Side-chain swaps in a minibinder against an Arcobacter alpha/beta hydrolase

The starting design was a 65-residue minibinder that set its first helix and first strand against an alpha/beta hydrolase from Arcobacter sp. All structures and effects on binding reported here were computed, and none was measured.

Target sequence: MYFSGFSLKNECSIFDQYLIKNDFAVSGFSFGAQKAVEYALTATSRIDTLQLFSPAYFNDKDSKYKRMQLMYFNKNSQVYCDNFLNNCEISQENKKKYFCMGTAYELKTLLNYNWSEYSLNLINNKNINIEVYLGNEDKIINTKEALNFFKNFADVYYVKNVGHTLTKLLTTL

Starting design: MSALLRAVIRAIRLLLARERRRRGRSARGNTITIDIGESDDEIPKFELEDDPNYAERVERYLAAQ

Predicted complex (target, then binder):
Amino acid sequence: MYFSGFSLKNECSIFDQYLIKNDFAVSGFSFGAQKAVEYALTATSRIDTLQLFSPAYFNDKDSKYKRMQLMYFNKNSQVYCDNFLNNCEISQENKKKYFCMGTAYELKTLLNYNWSEYSLNLINNKNINIEVYLGNEDKIINTKEALNFFKNFADVYYVKNVGHTLTKLLTTL
Amino acid sequence: MSALLRAVIRAIRLLLARERRRRGRSARGNTITIDIGESDDEIPKFELEDDPNYAERVERYLAAQ
Repeated sequence: MYFSGFSLKNECSIFDQYLIKNDFAVSGFSFGAQKAVEYALTATSRIDTLQLFSPAYFNDKDSKYKRMQLMYFNKNSQVYCDNFLNNCEISQENKKKYFCMGTAYELKTLLNYNWSEYSLNLINNKNINIEVYLGNEDKIINTKEALNFFKNFADVYYVKNVGHTLTKLLTTL
Repeated sequence: MSALLRAVIRAIRLLLARERRRRGRSARGNTITIDIGESDDEIPKFELEDDPNYAERVERYLAAQ
């Protein structure tokens, strides 16, 4: 089971090199990582691994930052999403395939989501292994702040020379 | 393009799972730094924060497959 990121739909193949493809893995990208955690907290079915790809971690941001993001989205949602996807460094091909305009409610939800130690400990106590994937060149989240939070609850894969989509920034030789 | 990275990550995951079965909860909270390199042909380099020999063990596991 895979949960999509903000303003994206069906984009799980971007993460094929990381994805566990079996019946006991749950995964999510960015905003979808929040949805994946909430699913794992309430699911009664067996989950062995929870994979969080560039989780939408904004605990380090203040309310002014979050309100400004919503203001920019409400002013011109297409311009906001264009800038968001550019900062994710999503290819033009993948934008064409997977873009699905998100809502102001979804953006407000993801920015105000409070990542809690209590919730992640509950997931660990369910014998669910948490994997977190972070890129050192991510322009959306502060991956050092995210690493410091998640390293206490998860195996953190800190991937160098990648951004928010965890894909190479280099031209193919 | 990413077959090498996929194989390395799978090996890391399997060896970490083996450690959890041996040592329990104290084997959680690992930080793995991965450098995927400049080209698709480069083998990803990686480091486990608290184990300088981990790369060698992963490489042995991959060679045995």

The binder's first strand paired with the target strand at V156 and Y158, and the following loop reached target K168. Along the binder's helix, L5 and I9 lay against target Y18, I12 against target Y157, and R13 and R20 formed salt bridges with target E131 and D155, respectively. Each mutant was made from, and compared with, the best design so far, called the working design.

With R13L, R20Q, R28L and D35A, binding was predicted to fall sharply. The swaps removed the charges behind both helix salt bridges, the loop arginine lying against target N124, and the strand aspartate that hydrogen-bonded to target N161. The mutant could not be placed reliably on the target, so its new contacts were unknown.

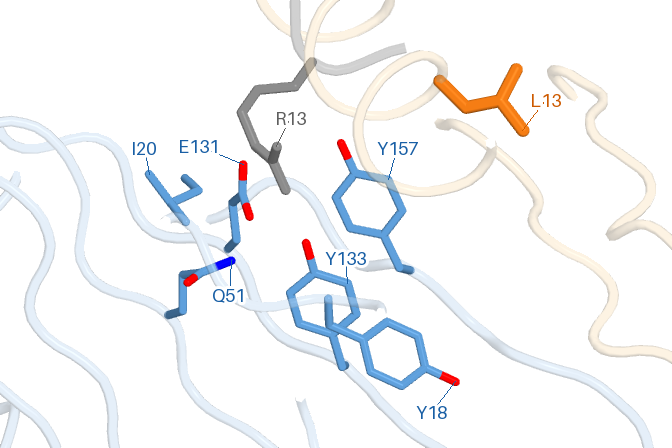
R13L overlaid on the earlier pose near target E131 and Y133, with the old side chain gray, the new one orange and target residues blue. Only one of the repeated predictions is pictured each time, with dashes for its possible hydrogen bonds; the text goes by what most predictions agree on, which may be fewer bonds.

Taking on R13V, R20K, I32K and E38A was expected to impair engagement severely, and again the position of the binder was uncertain. Valine could not reproduce the polar bonds of binder R13 to target E131 and Y133, and lysine put a charge where strand residue I32 had rested on target Y157. Either might have contributed.

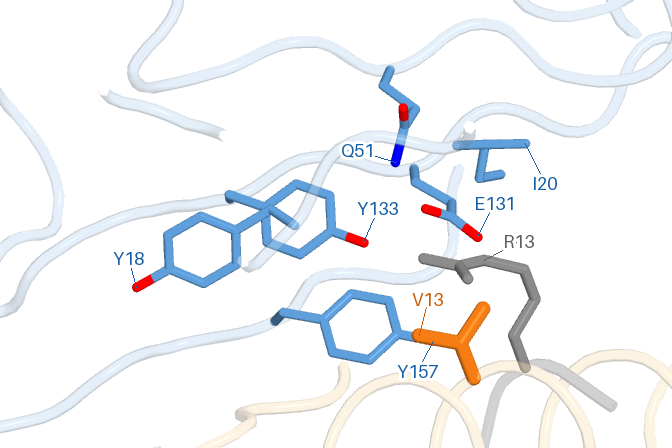
R13V overlaid on the earlier pose beside target I20, E131 and Y133.

The mutant with I12L, G29E, I34L and S39D was a predicted regression. Both new leucines kept contact with target Y157, and L34 also reached target V159 while preserving the strand pairing. The new acidic loop residues only grazed the target, as their predecessors had. These contacts did not explain the decline.

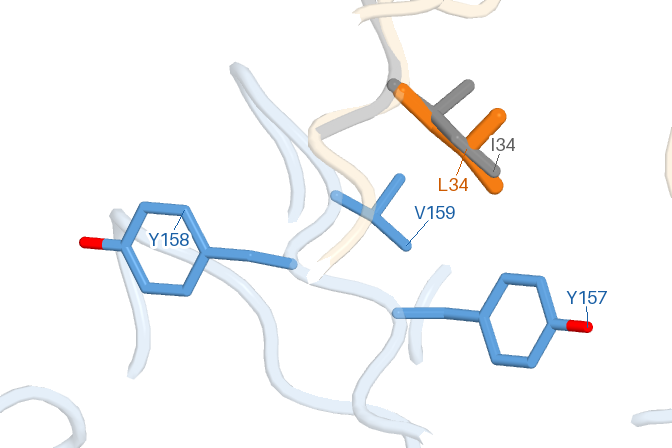
I34L beside target Y157, Y158 and V159.

Following R28E, modelled binding was essentially unaltered. The loop residue left target N124 and only brushed target K151 and N152, while binder R25 gained a hydrogen bond to target N129. Tolerance of a charge reversal suggested that the original contact mattered little.

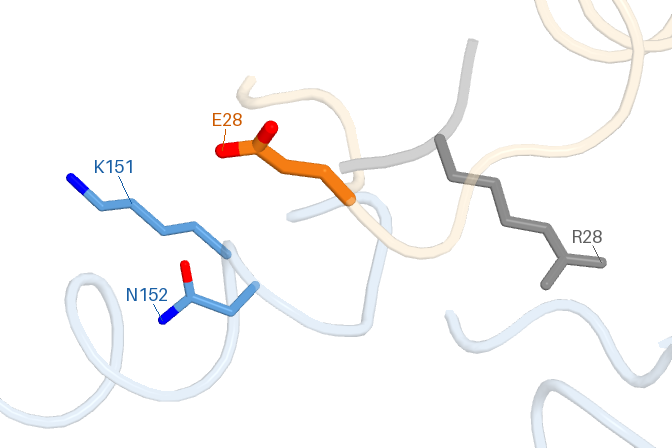
R28E near target K151 and N152, with the old binder overlaid on the new pose.

With R6Y, the complex was predicted to hold about as before. Tyrosine kept this helix position against target Q17, giving up a hydrogen bond to the backbone of target D16 but removing a positive charge near target K21. The loss and the relief may have offset each other.

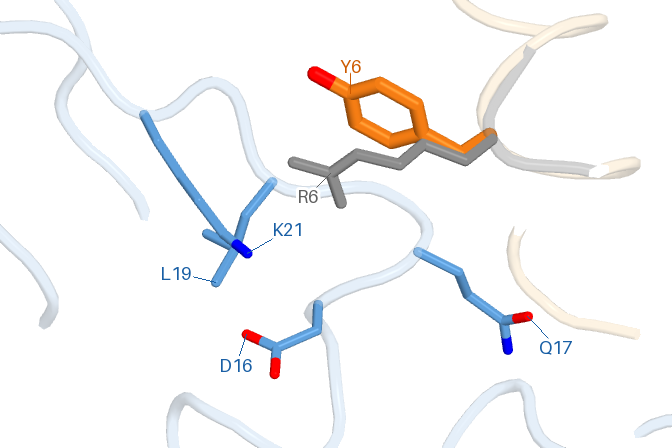
R6Y among target D16, Q17, L19 and K21.

In the I34P mutant, binding was expected to decrease. Proline touched target Y157 and V159 and kept the backbone bond to target K160, but the bond to target Y158 disappeared. Proline has no amide hydrogen to donate, so the likely cause was interrupted strand pairing, for which nonpolar contact did not compensate.

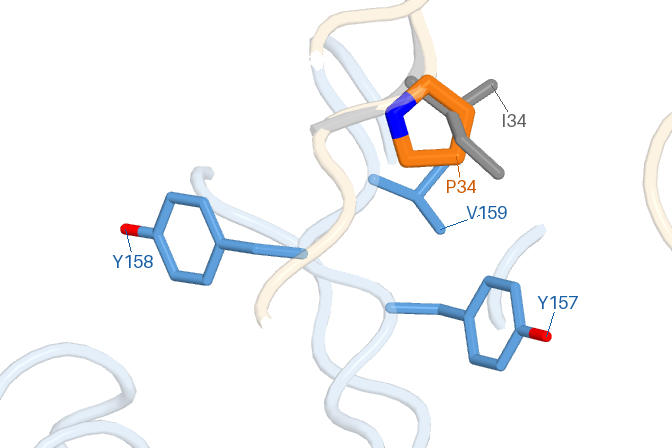
I34P alongside target Y157, Y158 and V159.

Engagement was predicted to be preserved with E38A. The loop glutamate had made only marginal contact with target K168, whereas the alanine hydrogen-bonded to it through the backbone. The acidic side chain therefore appeared dispensable.

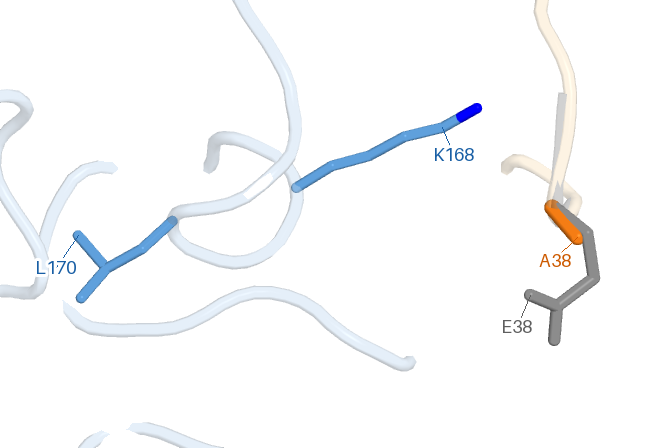
E38A near target K168 and L170.

The combination of I9V, G29N, N30Q and G37P was a predicted improvement and became the working design. Where glycine had scarcely met the target, binder N29 hydrogen-bonded to the backbone of target N152 and lay against A154. Binder Q30 lost the side-chain bond to target D155 but kept its backbone bonds, V9 stayed on target Y18, and P37 remained peripheral. Elsewhere, binder R20 gained a hydrogen bond to target N129, and binder I36 shifted from target V162 to V159. Better anchoring just before the strand was a plausible explanation, although no swap was tested alone.

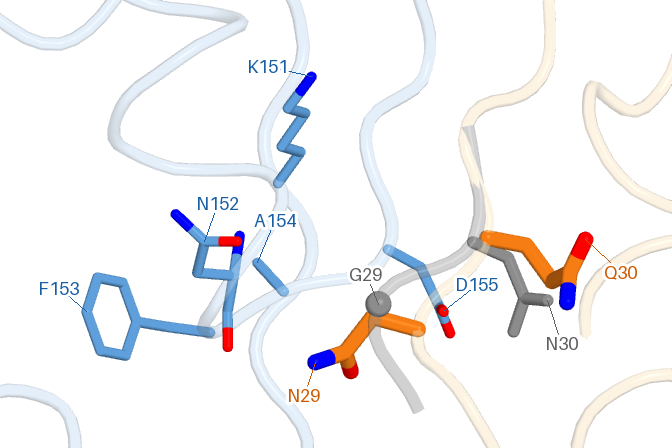
G29N and N30Q beside target residues K151 to D155.

Following S2A, L16E, R20F and T33L, computed binding was greatly reduced. Binder F20 lost the arginine's bonds to target D155 and N129, and E16 brought a negative charge close to that same aspartate. Together, these helix swaps probably turned attraction into repulsion. Binder A2 stayed marginal, L33 moved from target K160 to Y158, and V9 lost contact with target Y18.

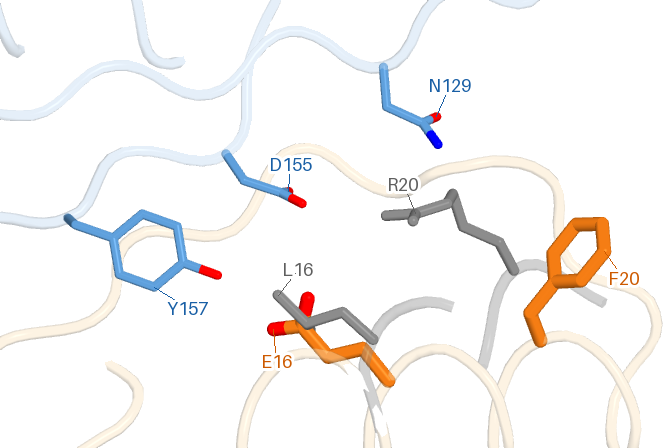
L16E and R20F with target N129, D155 and Y157.

With I34L alone, the predicted strength of the complex stayed about the same. Leucine retained the backbone bonds to target Y158 and K160 and added contact with Y157 and V159, while binder D35 lost its bond to target N161. Unlike proline, leucine left the pairing intact, which probably explained why it was tolerated.

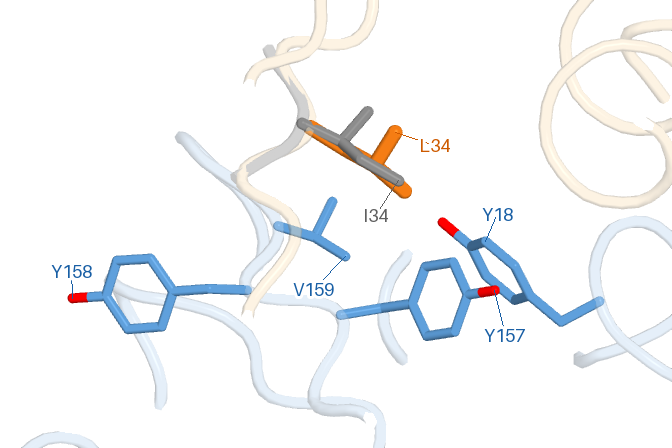
I34L with target Y18, Y157, Y158 and V159.

For E47R, binding was expected to stay level with the working design. This position in the binder's second strand had no lasting contact with the target under either charge. Binder M1 came to rest on target D16 and Q17, without evident benefit.

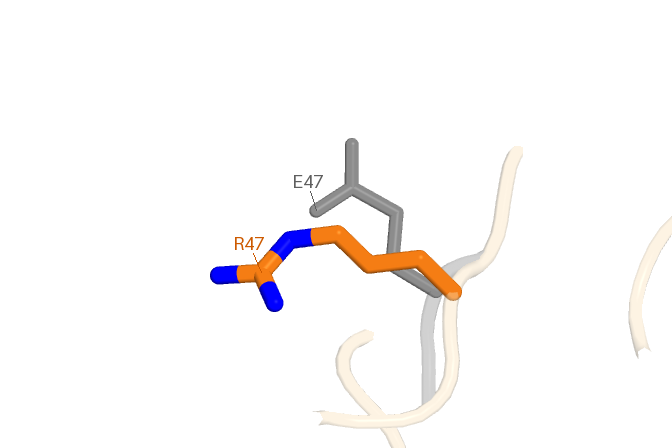
E47R, with no target residue close enough to be drawn.

The L5D swap was predicted to impair engagement. Leucine near the start of the helix had covered target Q17 and Y18, and aspartate kept neither contact. A short, charged side chain that is costly to bury was probably a poor partner for the tyrosine ring.

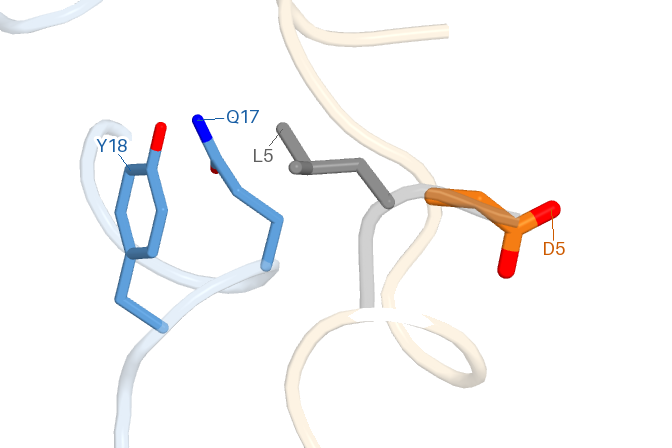
L5D near target Q17 and Y18.

R13Y produced a large regression in modelled binding. On the target, the arginine had lain against I20, formed a salt bridge with E131, and hydrogen-bonded to Y133 and the backbone of Y18. Tyrosine maintained none of this, and binder R20 and D35 also lost hydrogen bonds. The single swap pointed to R13 as an anchor, probably because its length and charged tip let it engage several partners at once.

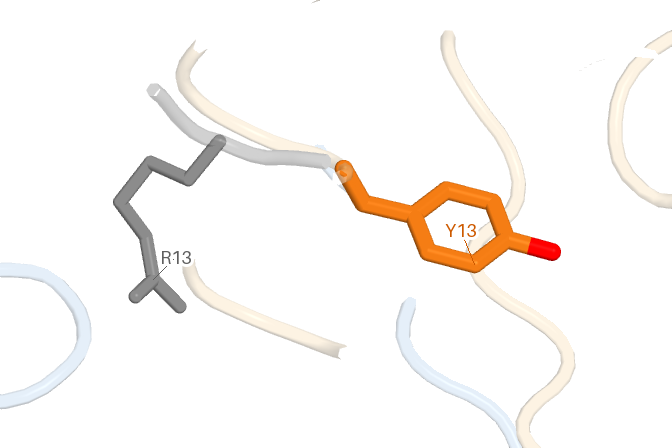
R13Y, with the old binder overlaid on the new pose and no target residue close enough to be drawn.

Following L16I, predicted binding was little changed. Leucine had only skimmed target D155 and Y157, whereas isoleucine sat against D155, and binder R20 lost its hydrogen bond to target N129. This helix position seemed to accept either nonpolar shape.

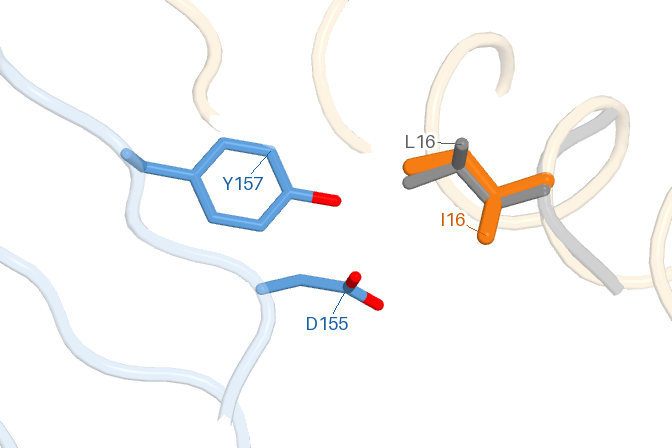
L16I beside target D155 and Y157.

With Y54F, the complex was predicted to strengthen, and this mutant became the working design. Neither residue, in the binder's second helix, made steady contact with the target, and binder R20 lost its bond to target N129. The contacts thus offered no explanation. Removing the hydroxyl may have affected the binder's own packing, but that remained conjecture.

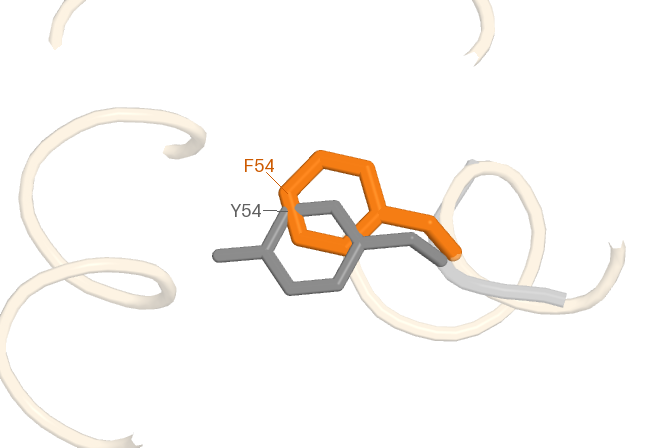
Y54F, with no target residue close enough to be drawn.

In the mutant with R13K, L16Q, R20L and S39R, binding was expected to decrease steeply. Binder K13 kept the polar bonds to target Y18, E131 and Y133, but lay against Y157 instead of I20. Binder L20 lost the salt bridge to target D155, Q16 made no stable contact, R39 stayed marginal, and I12 left target Y157. Retaining the polar bonds at position 13 was evidently not enough. The lost salt bridge was a plausible contributor, though R20 was never swapped alone.

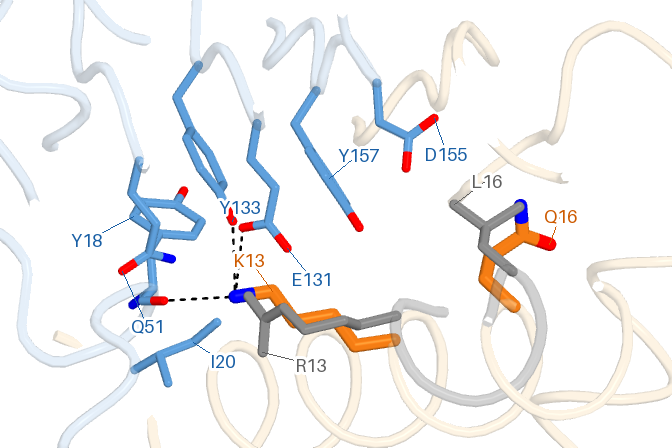
R13K and L16Q with target Y18, I20, E131, Y133, D155 and Y157.

Taking on N29V, I32T, I34F and D40N was predicted to weaken engagement. Binder V29 stayed against target N152, F153 and A154 but lost the hydrogen bond, T32 lost contact with target Y157, and N40 lost the salt bridge to target K168. Binder F34 reached target Y157 and V159, and the strand pairing survived. The side-chain losses probably outweighed the added contact, but their shares could not be separated.

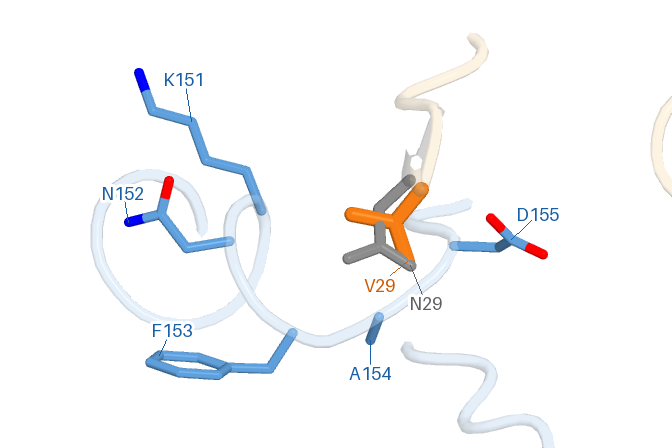
N29V beside target residues K151 to D155.

I34L, now in the design carrying F54, gave no appreciable change in predicted binding. Leucine again added contact with target Y157 and V159 and kept the backbone bonds to Y158 and K160. Extra packing here appeared to bring little benefit.

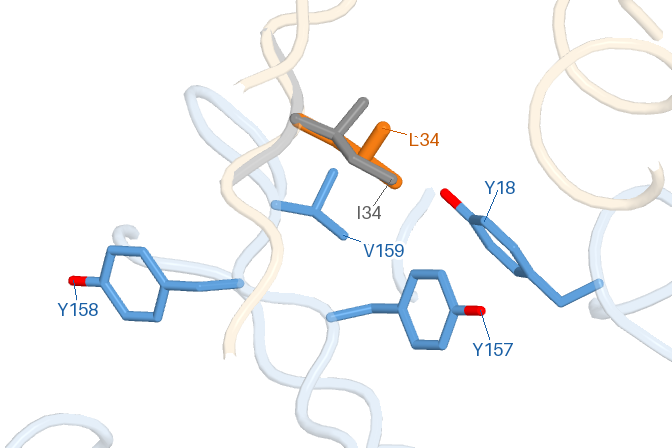
I34L among target Y18, Y157, Y158 and V159.

Following M1R, modelled binding was about the same. Methionine had rested on target D16 and Q17, whereas arginine only grazed Q17 and T167, and binder R6 lost its bond to the backbone of target D16. These contacts at the binder's N-terminal end seemed to count for little.

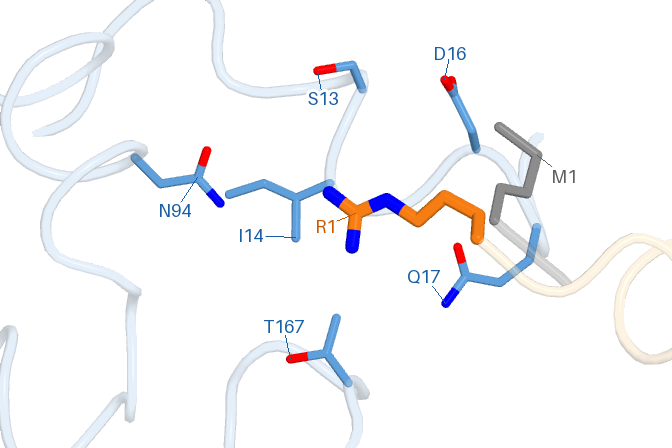
M1R near target D16, Q17 and T167.

The best design overall carried I9V, G29N, N30Q, G37P and Y54F. It was predicted to bind far better than the starting design, and its interface was modelled with confidence.

Final design: MSALLRAVVRAIRLLLARERRRRGRSARNQTITIDIPESDDEIPKFELEDDPNFAERVERYLAAQ

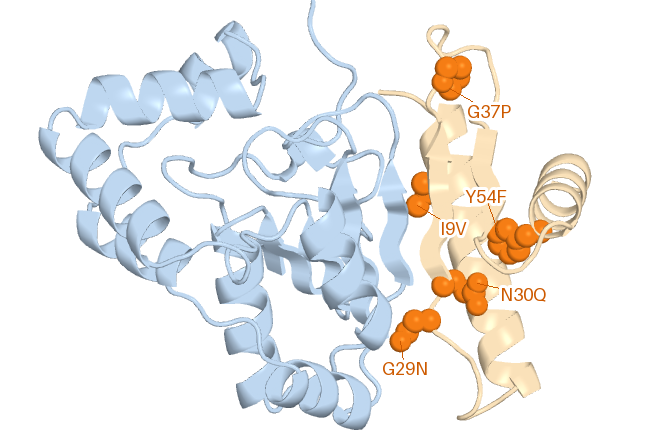
The final complex, with the target pale blue, the binder pale orange and side chains that differ from the start as orange spheres.

Overall, the predictions favored a binder that paired a strand with target V156, Y158 and K160 and laid a helix alongside it. The best-supported side chains were arginine at binder position 13, facing target E131 and Y133, and a nonpolar residue such as leucine at position 5, against target Y18. Position 34 appeared to need a backbone amide hydrogen, with isoleucine and leucine serving about equally. Evidence from combined swaps, and therefore less certain, favored R20 opposite target D155, N29 at the backbone of target N152, I32 on target Y157 and D40 opposite target K168. Phenylalanine was preferred to tyrosine at binder position 54, away from the interface, while positions 1, 6, 28, 38 and 47 tolerated the swaps tried singly. The predictions argued against replacing binder R13, placing aspartate at position 5 or proline at position 34, and, more tentatively, removing R20 or bringing an acidic side chain close to target D155.